# Designing a minibinder for the copper chaperone CopZ

Target, CopZ from the Terrabacteria group: MRVRLQLAGMSCQHCVRAVTQALQGIAGVHAAEVSLEPQEAWVDYDPDQASLEAMRAAVEAEGYQVVAVDPVEG

Starting binder: SREEANEIYREIFAAARAFIAAKQNGDPELFLRGLEEVYRNSRDPVVKRIYGAMVREIRRAVEAGQSLESLHEIFRRYVRLLTALAQRRAQQ

Co-folded model of the target and the binder:
């Protein structure tokens, strides 16, 4: 499955790396592509292993906000 | 269970929001107060014990005048522990 996370609070490129690493560390996340402009992440994941709650917790623990979650049709 | 794991993640989310508020306001006490609330509401005995340890460590750091960056490092350590526990619970 794929999801787009709308993010806030990222101000620099090392923030992008921190969020990427946090999302990639979740079991069941296959890919995470994080951008600063727009502030968003595209996450490809196995919904049987990874959850939106885990992604939200991981991003927010790094000090950034998940302001919206947009599931991509599969 | 997946439900147990998601409850842990929701608590991490609440704790993270408290840290973000503390950072935005330059007020470490906001983080401590938010953590104490998560601790009080936490129902899983193992998870609650982890929050208890975190609250104690963060309280000491705030009393010592440590920076928000130092508090964040403490928080990250406990988040790694809680995330590992959540993953284990998801497999049960």
């Amino acid at each position: 499955m794929r999801v787009r996370l709308q993010l806030a609070g990222m101000s620099c490129q090392h923030c992008v790396r921190a969020v990427t690493q946090a999302l990639q560390g979740i079991a069941g996340v296959h890919a995470a592509e994080v951008s600063l402009e727009p502030q968003e992440a595209w996450v490809d994941y196995d919904p049987d292993q990874a959850s939106l709650e885990a992604m939200r917790a991981a991003v927010e623990a790094e000090g950034y906000q998940v302001v919206a979650v947009d599931p991509v049709e599969g | 269970s997946r439900e147990e794991a998601n409850e842990i993640y929701r608590e991490i989310f609440a704790a993270a929001r408290a840290f973000i508020a503390a950072k935005q306001n330059g007020d470490p006490e906001l983080f401590l107060r938010g953590l104490e609330e998560v601790y009080r509401n936490s129902r899983d005995p193992v998870v609650k014990r982890i929050y208890g340890a975190m609250v104690r460590e963060i309280r000491r750091a705030v009393e010592a005048g440590q920076s928000l960056e130092s508090l964040h490092e403490i928080f990250r350590r406990y988040v790694r522990l809680l995330t590992a526990l959540a993953q284990r619970r998801a497999q049960q």

Structures and binding outcomes alike are in silico predictions from a model of the interface, not measurements.

## 1. Candidate Y9I

Tyr9, in the binder's first helix, rests against target Glu53, Ala54 and Ala57. What happens with isoleucine there?

Prediction: A large loss, so the starting binder remains the working design. The model cannot place the candidate reliably. A shorter, branched side chain probably covers the flat alanine patch less well than a ring.

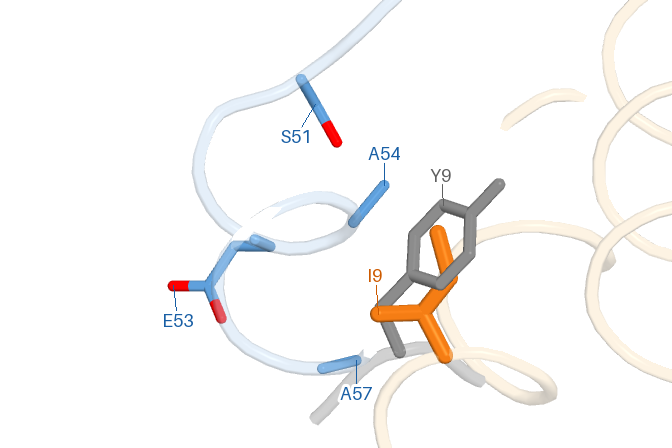
Y9I beside target Glu53, Ala54 and Ala57, with the old side chain gray, the new one orange and target residues blue. The close-ups each come from a single predicted structure, whose polar contacts are dashed; the discussion ignores those that don't recur across predictions.

## 2. Candidate A16L/F75Y

Binder Ala16 touches target Glu60, and Phe75, in the binder's fourth helix, meets target Ala61. How do leucine and tyrosine fare?

Prediction: Affinity falls steeply, and no dependable complex emerges. Leucine may crowd a tight spot, or the hydroxyl may be awkward to bury; the paired swaps leave this open.

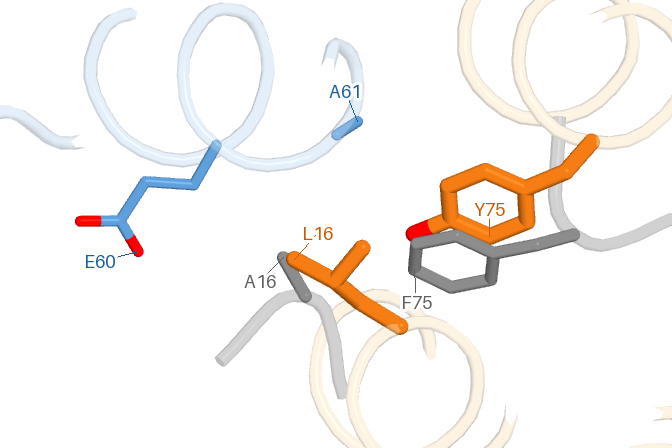
A16L/F75Y near target Glu60 and Ala61.

## 3. Candidate Y9F

What if binder Tyr9, lying over target Glu53, Ala54 and Ala57, loses only its hydroxyl?

Prediction: A gain, making this the working design. Phe9 contacts target Glu53 and Ala54. Elsewhere, binder Arg76 settles against target Glu62, and binder Gln87 hydrogen-bonds to the backbone of target Ala27. Phenylalanine plausibly keeps the ring's coverage without the cost of stripping water from a hydroxyl.

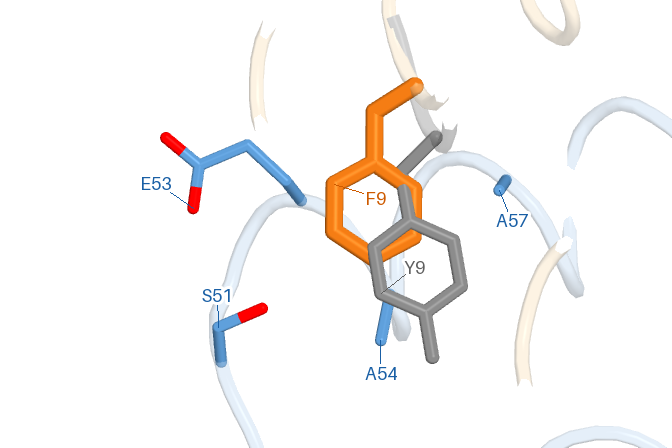
Y9F beside target Glu53, Ala54 and Ala57.

## 4. Candidate F13M/R76N/T83M

Binder Phe13 lies against target Glu53, Arg56 and Ala57, binder Arg76 forms a salt bridge with target Glu62, and binder Thr83 grazes target Ala54. What follows from swapping all three?

Prediction: The swaps are expected to diminish binding greatly and are dropped. The binder's placement becomes uncertain. Losing a ring and a charge pair could both matter, but no single swap can be blamed.

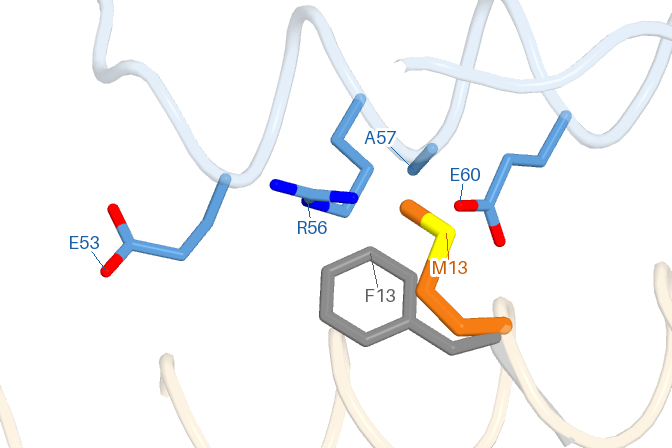
F13M, laid onto the earlier design's pose, near target Glu53, Arg56 and Ala57.

## 5. Candidate R2Y/R76G/V79I

Binder Arg2 and Arg76 form salt bridges with target Glu53 and Glu62 respectively, while binder Val79 touches target Ala61. What do tyrosine, glycine and isoleucine do here?

Prediction: A large loss, with no trustworthy bound structure, leaves the working design unchanged. Neither new residue at 2 or 76 can form a salt bridge, and glycine may loosen the fourth helix. The individual effects are unresolved.

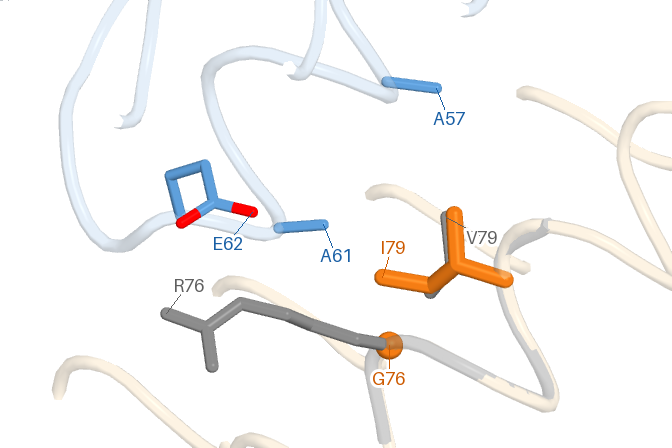
V79I and R76G, laid onto the earlier design's pose, near target Ala57, Ala61 and Glu62.

## 6. Candidate I12V/R76I

Binder Ile12 contacts target Ala57, and binder Arg76 pairs with target Glu62. How does the design respond to valine and isoleucine?

Prediction: Affinity drops sharply, and the model finds no convincing fit. Valine may fall short of the target's alanine, and isoleucine has no charge to offer its glutamate. Either could contribute.

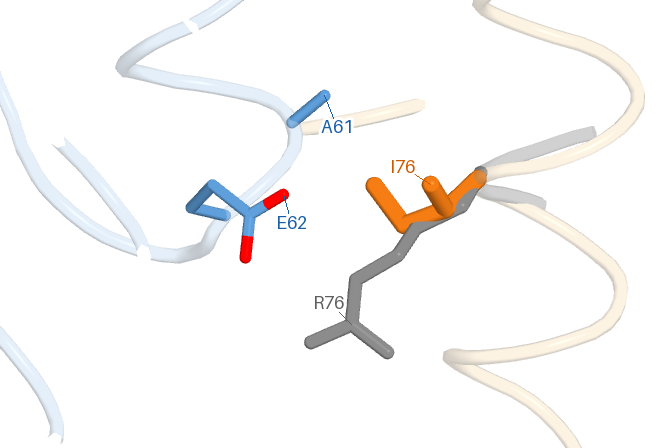
R76I near target Ala61 and Glu62.

## 7. Candidate F9V/I12L/F13Y

In the binder, Phe9 covers target Glu53 and Ala54, Ile12 meets target Ala57, and Phe13 touches target Glu53, Arg56 and Ala57. What comes of reshaping this cluster?

Prediction: The trio is expected to diminish binding severely and is not kept. Its position on the target is unclear. Losing the ring at binder position 9 is a suspect, given Y9I, though the other swaps may contribute.

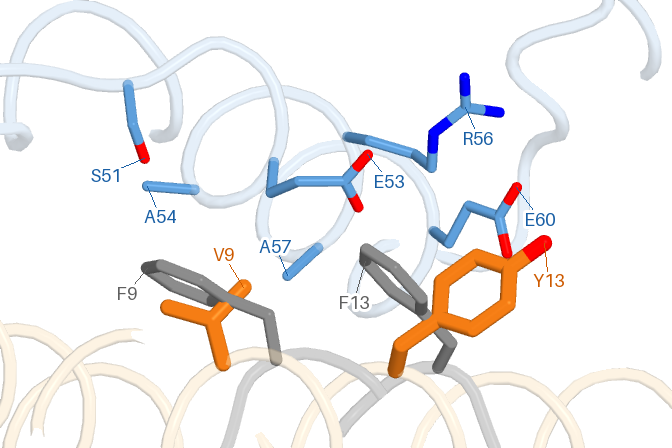
F13Y and F9V near target Glu53, Ala54, Arg56 and Ala57.

## 8. Candidate R2I/F13R

Binder Arg2 pairs with target Glu53, and binder Phe13 leans on target Glu53, Arg56 and Ala57. What if the first becomes isoleucine and the second arginine?

Prediction: A large gain, and this becomes the working design. Ile2 has no lasting target contact. Arg13 forms salt bridges with target Glu53 and Glu60 and lies along Arg56 and Ala57. The two acids may offset the like charge of target Arg56, but the gain belongs to the pair of swaps.

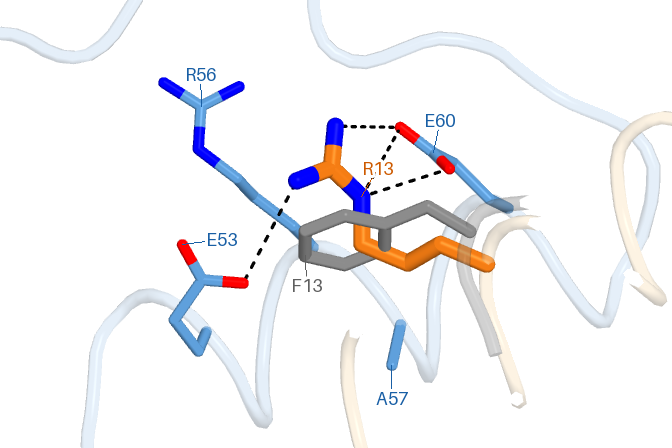
F13R among target Glu53, Arg56, Ala57 and Glu60.

## 9. Candidate N6D

Binder Asn6 only brushes target Glu53. What does a negative charge do here?

Prediction: Affinity is essentially unchanged, and the swap is not adopted. Asp6 lightly touches target Ser51 and Glu53, perhaps too loosely for its charge to matter.

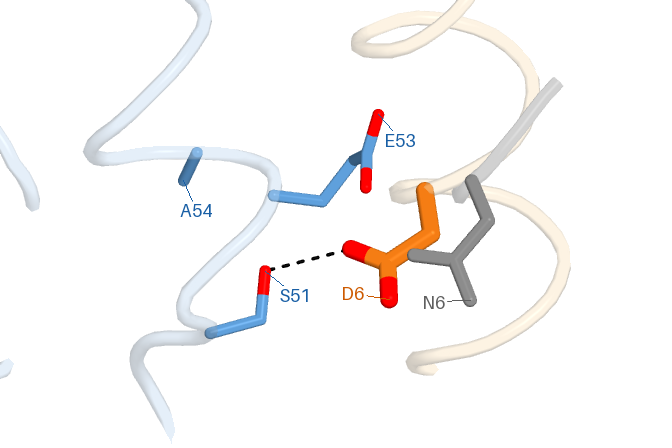
N6D near target Ser51 and Glu53.

## 10. Candidate F9A/R13H

Binder Phe9 now spans target Glu53, Ala54 and Ala57, while binder Arg13 bridges target Glu53 and Glu60. What happens when both shrink?

Prediction: A large loss, so both stay as they were. Ala9 reaches only target Glu53, and His13 hydrogen-bonds to target Glu60 without either salt bridge. Binder Asn6 gains a hydrogen bond to target Ser51, but binder Gln87 loses its bonds to the target backbone. Thinner coverage of the target helix is a likely cause.

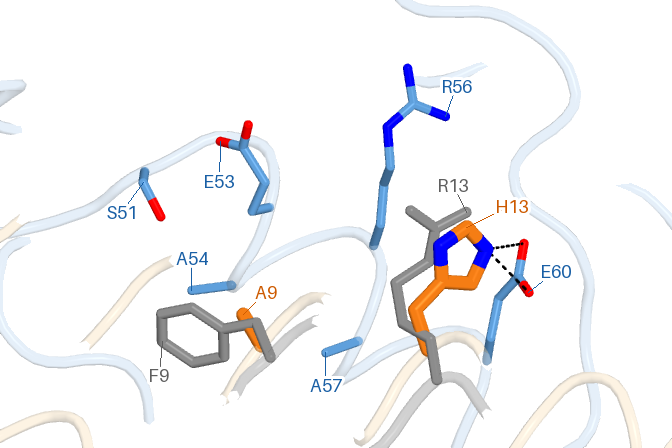
R13H and F9A near target Glu53, Ala54, Ala57 and Glu60.

## 11. Candidate I20R/R76V

Binder Ile20 sits against target Gly63, and binder Arg76 pairs with target Glu62. How do arginine at 20 and valine at 76 compare?

Prediction: Binding holds about level, and the working design stands. Arg20 hydrogen-bonds to target Gln65, while Val76 just skims target Ala61 and Glu62. Either the new bond offsets the missing salt bridge, or neither matters much here.

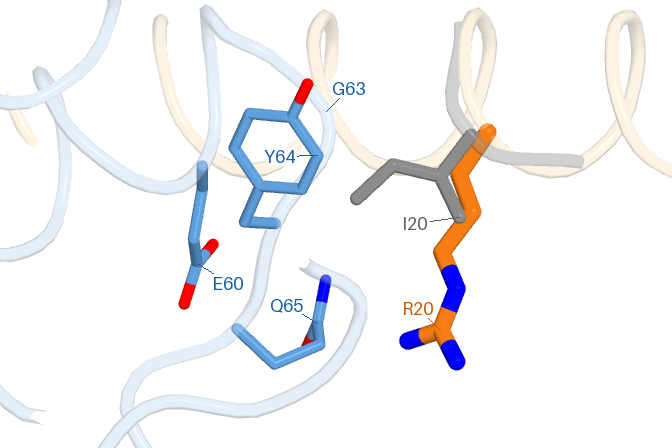
I20R near target Gly63 and Gln65.

## 12. Candidate N6G/R13F

Binder Asn6 grazes target Glu53, and binder Arg13 links target Glu53 and Glu60. What if glycine replaces the first and phenylalanine returns at the second?

Prediction: No appreciable change, and neither swap is kept. Gly6 stays marginal, while Phe13 contacts target Glu53, Arg56 and Ala57. Broad contact may substitute for the salt bridges, which suggests that R2I had a part in the earlier predicted gain.

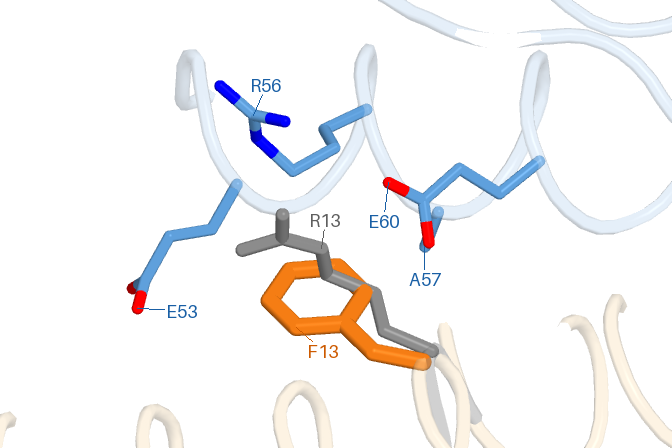
R13F near target Glu53, Arg56, Ala57 and Glu60.

## 13. Candidate F9I

Binder Phe9 covers target Glu53, Ala54 and Ala57. How does isoleucine fare in this background?

Prediction: Affinity falls, so Phe9 stays. Ile9 keeps target Glu53 and Ala54 but misses Ala57, although binder Ala16 gains contact with target Ala61. This single swap supports the idea that the patch prefers a broad ring to a branched chain.

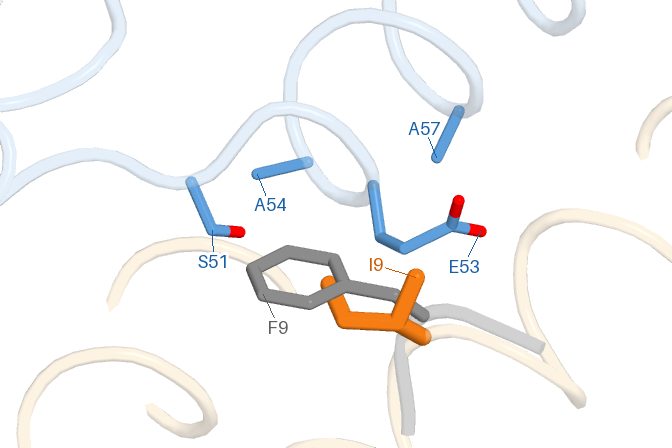
F9I beside target Glu53, Ala54 and Ala57.

## 14. Candidate E4A/N6D/Y51L

Binder Asn6 brushes target Glu53, while Glu4 and Tyr51, in the binder's first and third helices, make no sustained target contact. What do these swaps do together?

Prediction: They are expected to boost binding and give the new working design. Asp6 hydrogen-bonds to target Ser51 and touches Glu53. Binder Ile2 now meets target Asp48 and Gln49, and binder Arg10 meets target Glu53, though binder Gln87 loses its bond to target Gln49.

Ala4 and Leu51 remain off the interface. Since N6D alone made little predicted difference, they may help indirectly, perhaps by adjusting how the binder's helices sit.

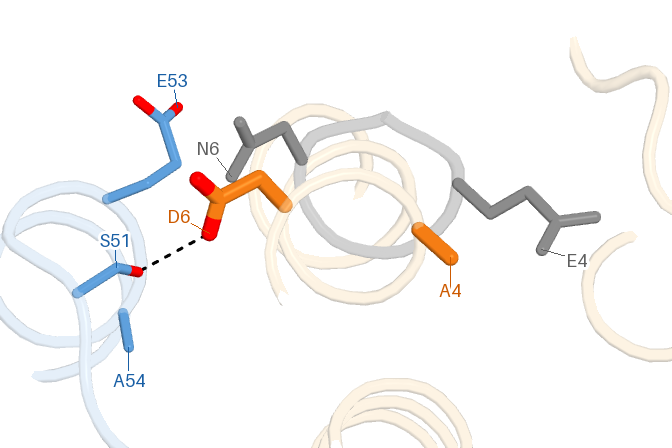
N6D and E4A, with target Ser51, Glu53 and Ala54.

## 15. Candidate I2R/F9P/L68M

Binder Ile2 touches target Asp48 and Gln49, binder Phe9 covers target Glu53, Ala54 and Ala57, and binder Leu68 has no regular target partner. What is the effect of arginine, proline and methionine?

Prediction: Affinity plunges, and the swaps are discarded. Arg2 only grazes target Pro47 and Ser51, Pro9 misses target Ala57, and Met68 stays off the interface. A hydrogen bond from binder Lys23 to target Gly63 disappears, and binder Gln87 shifts its bond from target Ala27 to Gly25. Proline may distort the first helix, though its effect is not isolated.

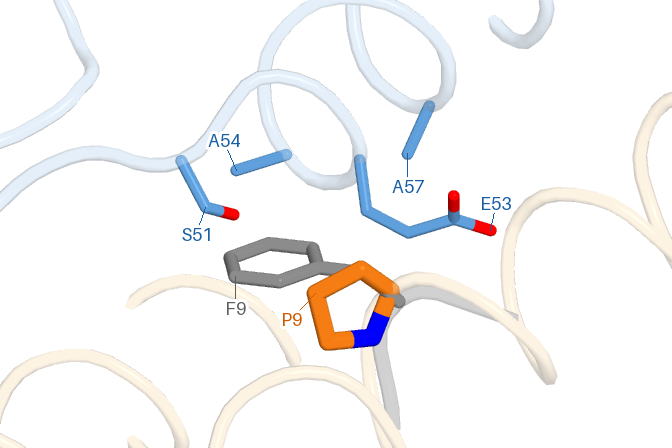
F9P beside target Glu53, Ala54 and Ala57.

## 16. Candidate I20V/F75Y

Binder Ile20 contacts target Glu60 and Gly63, and binder Phe75 rests on target Ala61. What do one less methyl and one more hydroxyl bring?

Prediction: A loss, so the working design is retained. Val20 reaches only target Gly63, while Tyr75 still meets target Ala61. Binder Lys23 and Gln87 lose their hydrogen bonds to the target backbone. Shorter reach or a poorly accommodated hydroxyl could be responsible.

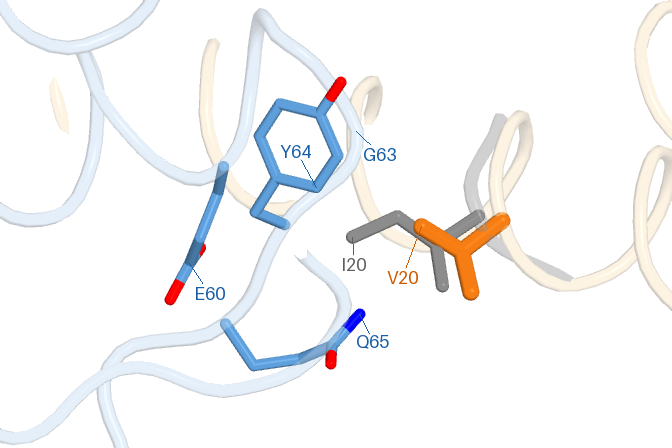
I20V near target Glu60 and Gly63.

## 17. Candidate R10L/I20N/K23L

Binder Arg10 touches target Glu53, binder Ile20 meets target Glu60 and Gly63, and binder Lys23 hydrogen-bonds to that glycine's backbone. What follows from swapping all three?

Prediction: The swaps are expected to diminish binding and are left out. Both leucines disengage from the target, while Asn20 hydrogen-bonds to the backbone of target Glu60 and touches Gly63. Binder Ile2 and Asp6 lose their links to target Asp48, Gln49 and Ser51. A few new contacts elsewhere apparently do not compensate.

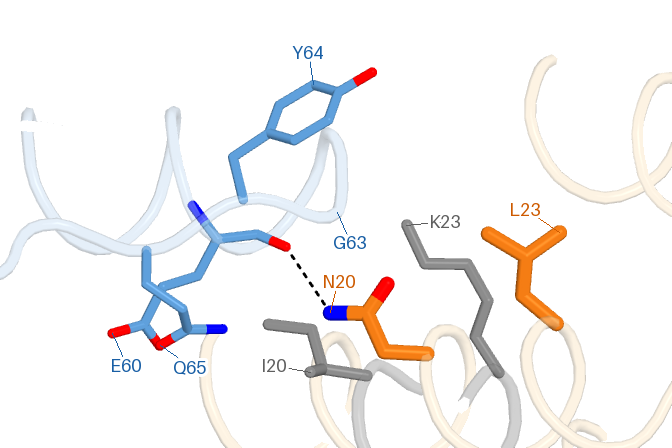
I20N and K23L near target Glu60 and Gly63.

## What CopZ asks of a binder

Candidate 14 is the best overall, with a confidently modelled interface and a large predicted gain over the start. It carries R2I, E4A, N6D, Y9F, F13R and Y51L.

Final binder: SIEAADEIFREIRAAARAFIAAKQNGDPELFLRGLEEVYRNSRDPVVKRILGAMVREIRRAVEAGQSLESLHEIFRRYVRLLTALAQRRAQQ

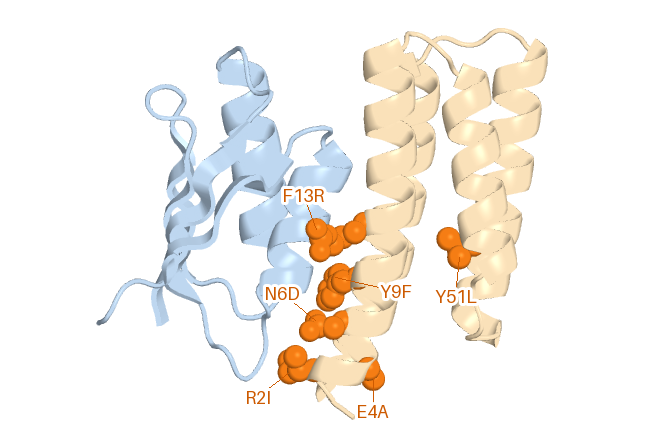
The whole final complex, target pale blue and binder pale orange, with side chains that differ from the start as orange spheres.

The predictions favor covering the target helix from Glu53 to Glu62 with the binder's first and fourth helices. The clearest preference is for phenylalanine at binder position 9, over target Ala54 and Ala57. Binder Ile12, Phe75 and Val79 add nonpolar cover for target Ala57 and Ala61, with small Ala16 beside target Glu60, though none was tested alone. Binder position 13 appears to suit a large side chain: arginine pairing with target Glu53 and Glu60, or phenylalanine lying along the helix.

Around the edges, the favored design has Ile2 against target Asp48 and Gln49, and Ile20 against target Gly63. Its Asp6 hydrogen-bonds to target Ser51, and its Lys23, His72 and Gln87 to the target backbone. The salt bridge from binder Arg76 to target Glu62 appears replaceable, at least alongside I20R.

The predictions argue most firmly against giving up the ring at binder position 9. More tentatively, because the swaps came in groups, they discourage proline within the first helix, tyrosine at 75, shorter side chains at 20, and leucine in place of the charged residues at 10 and 23.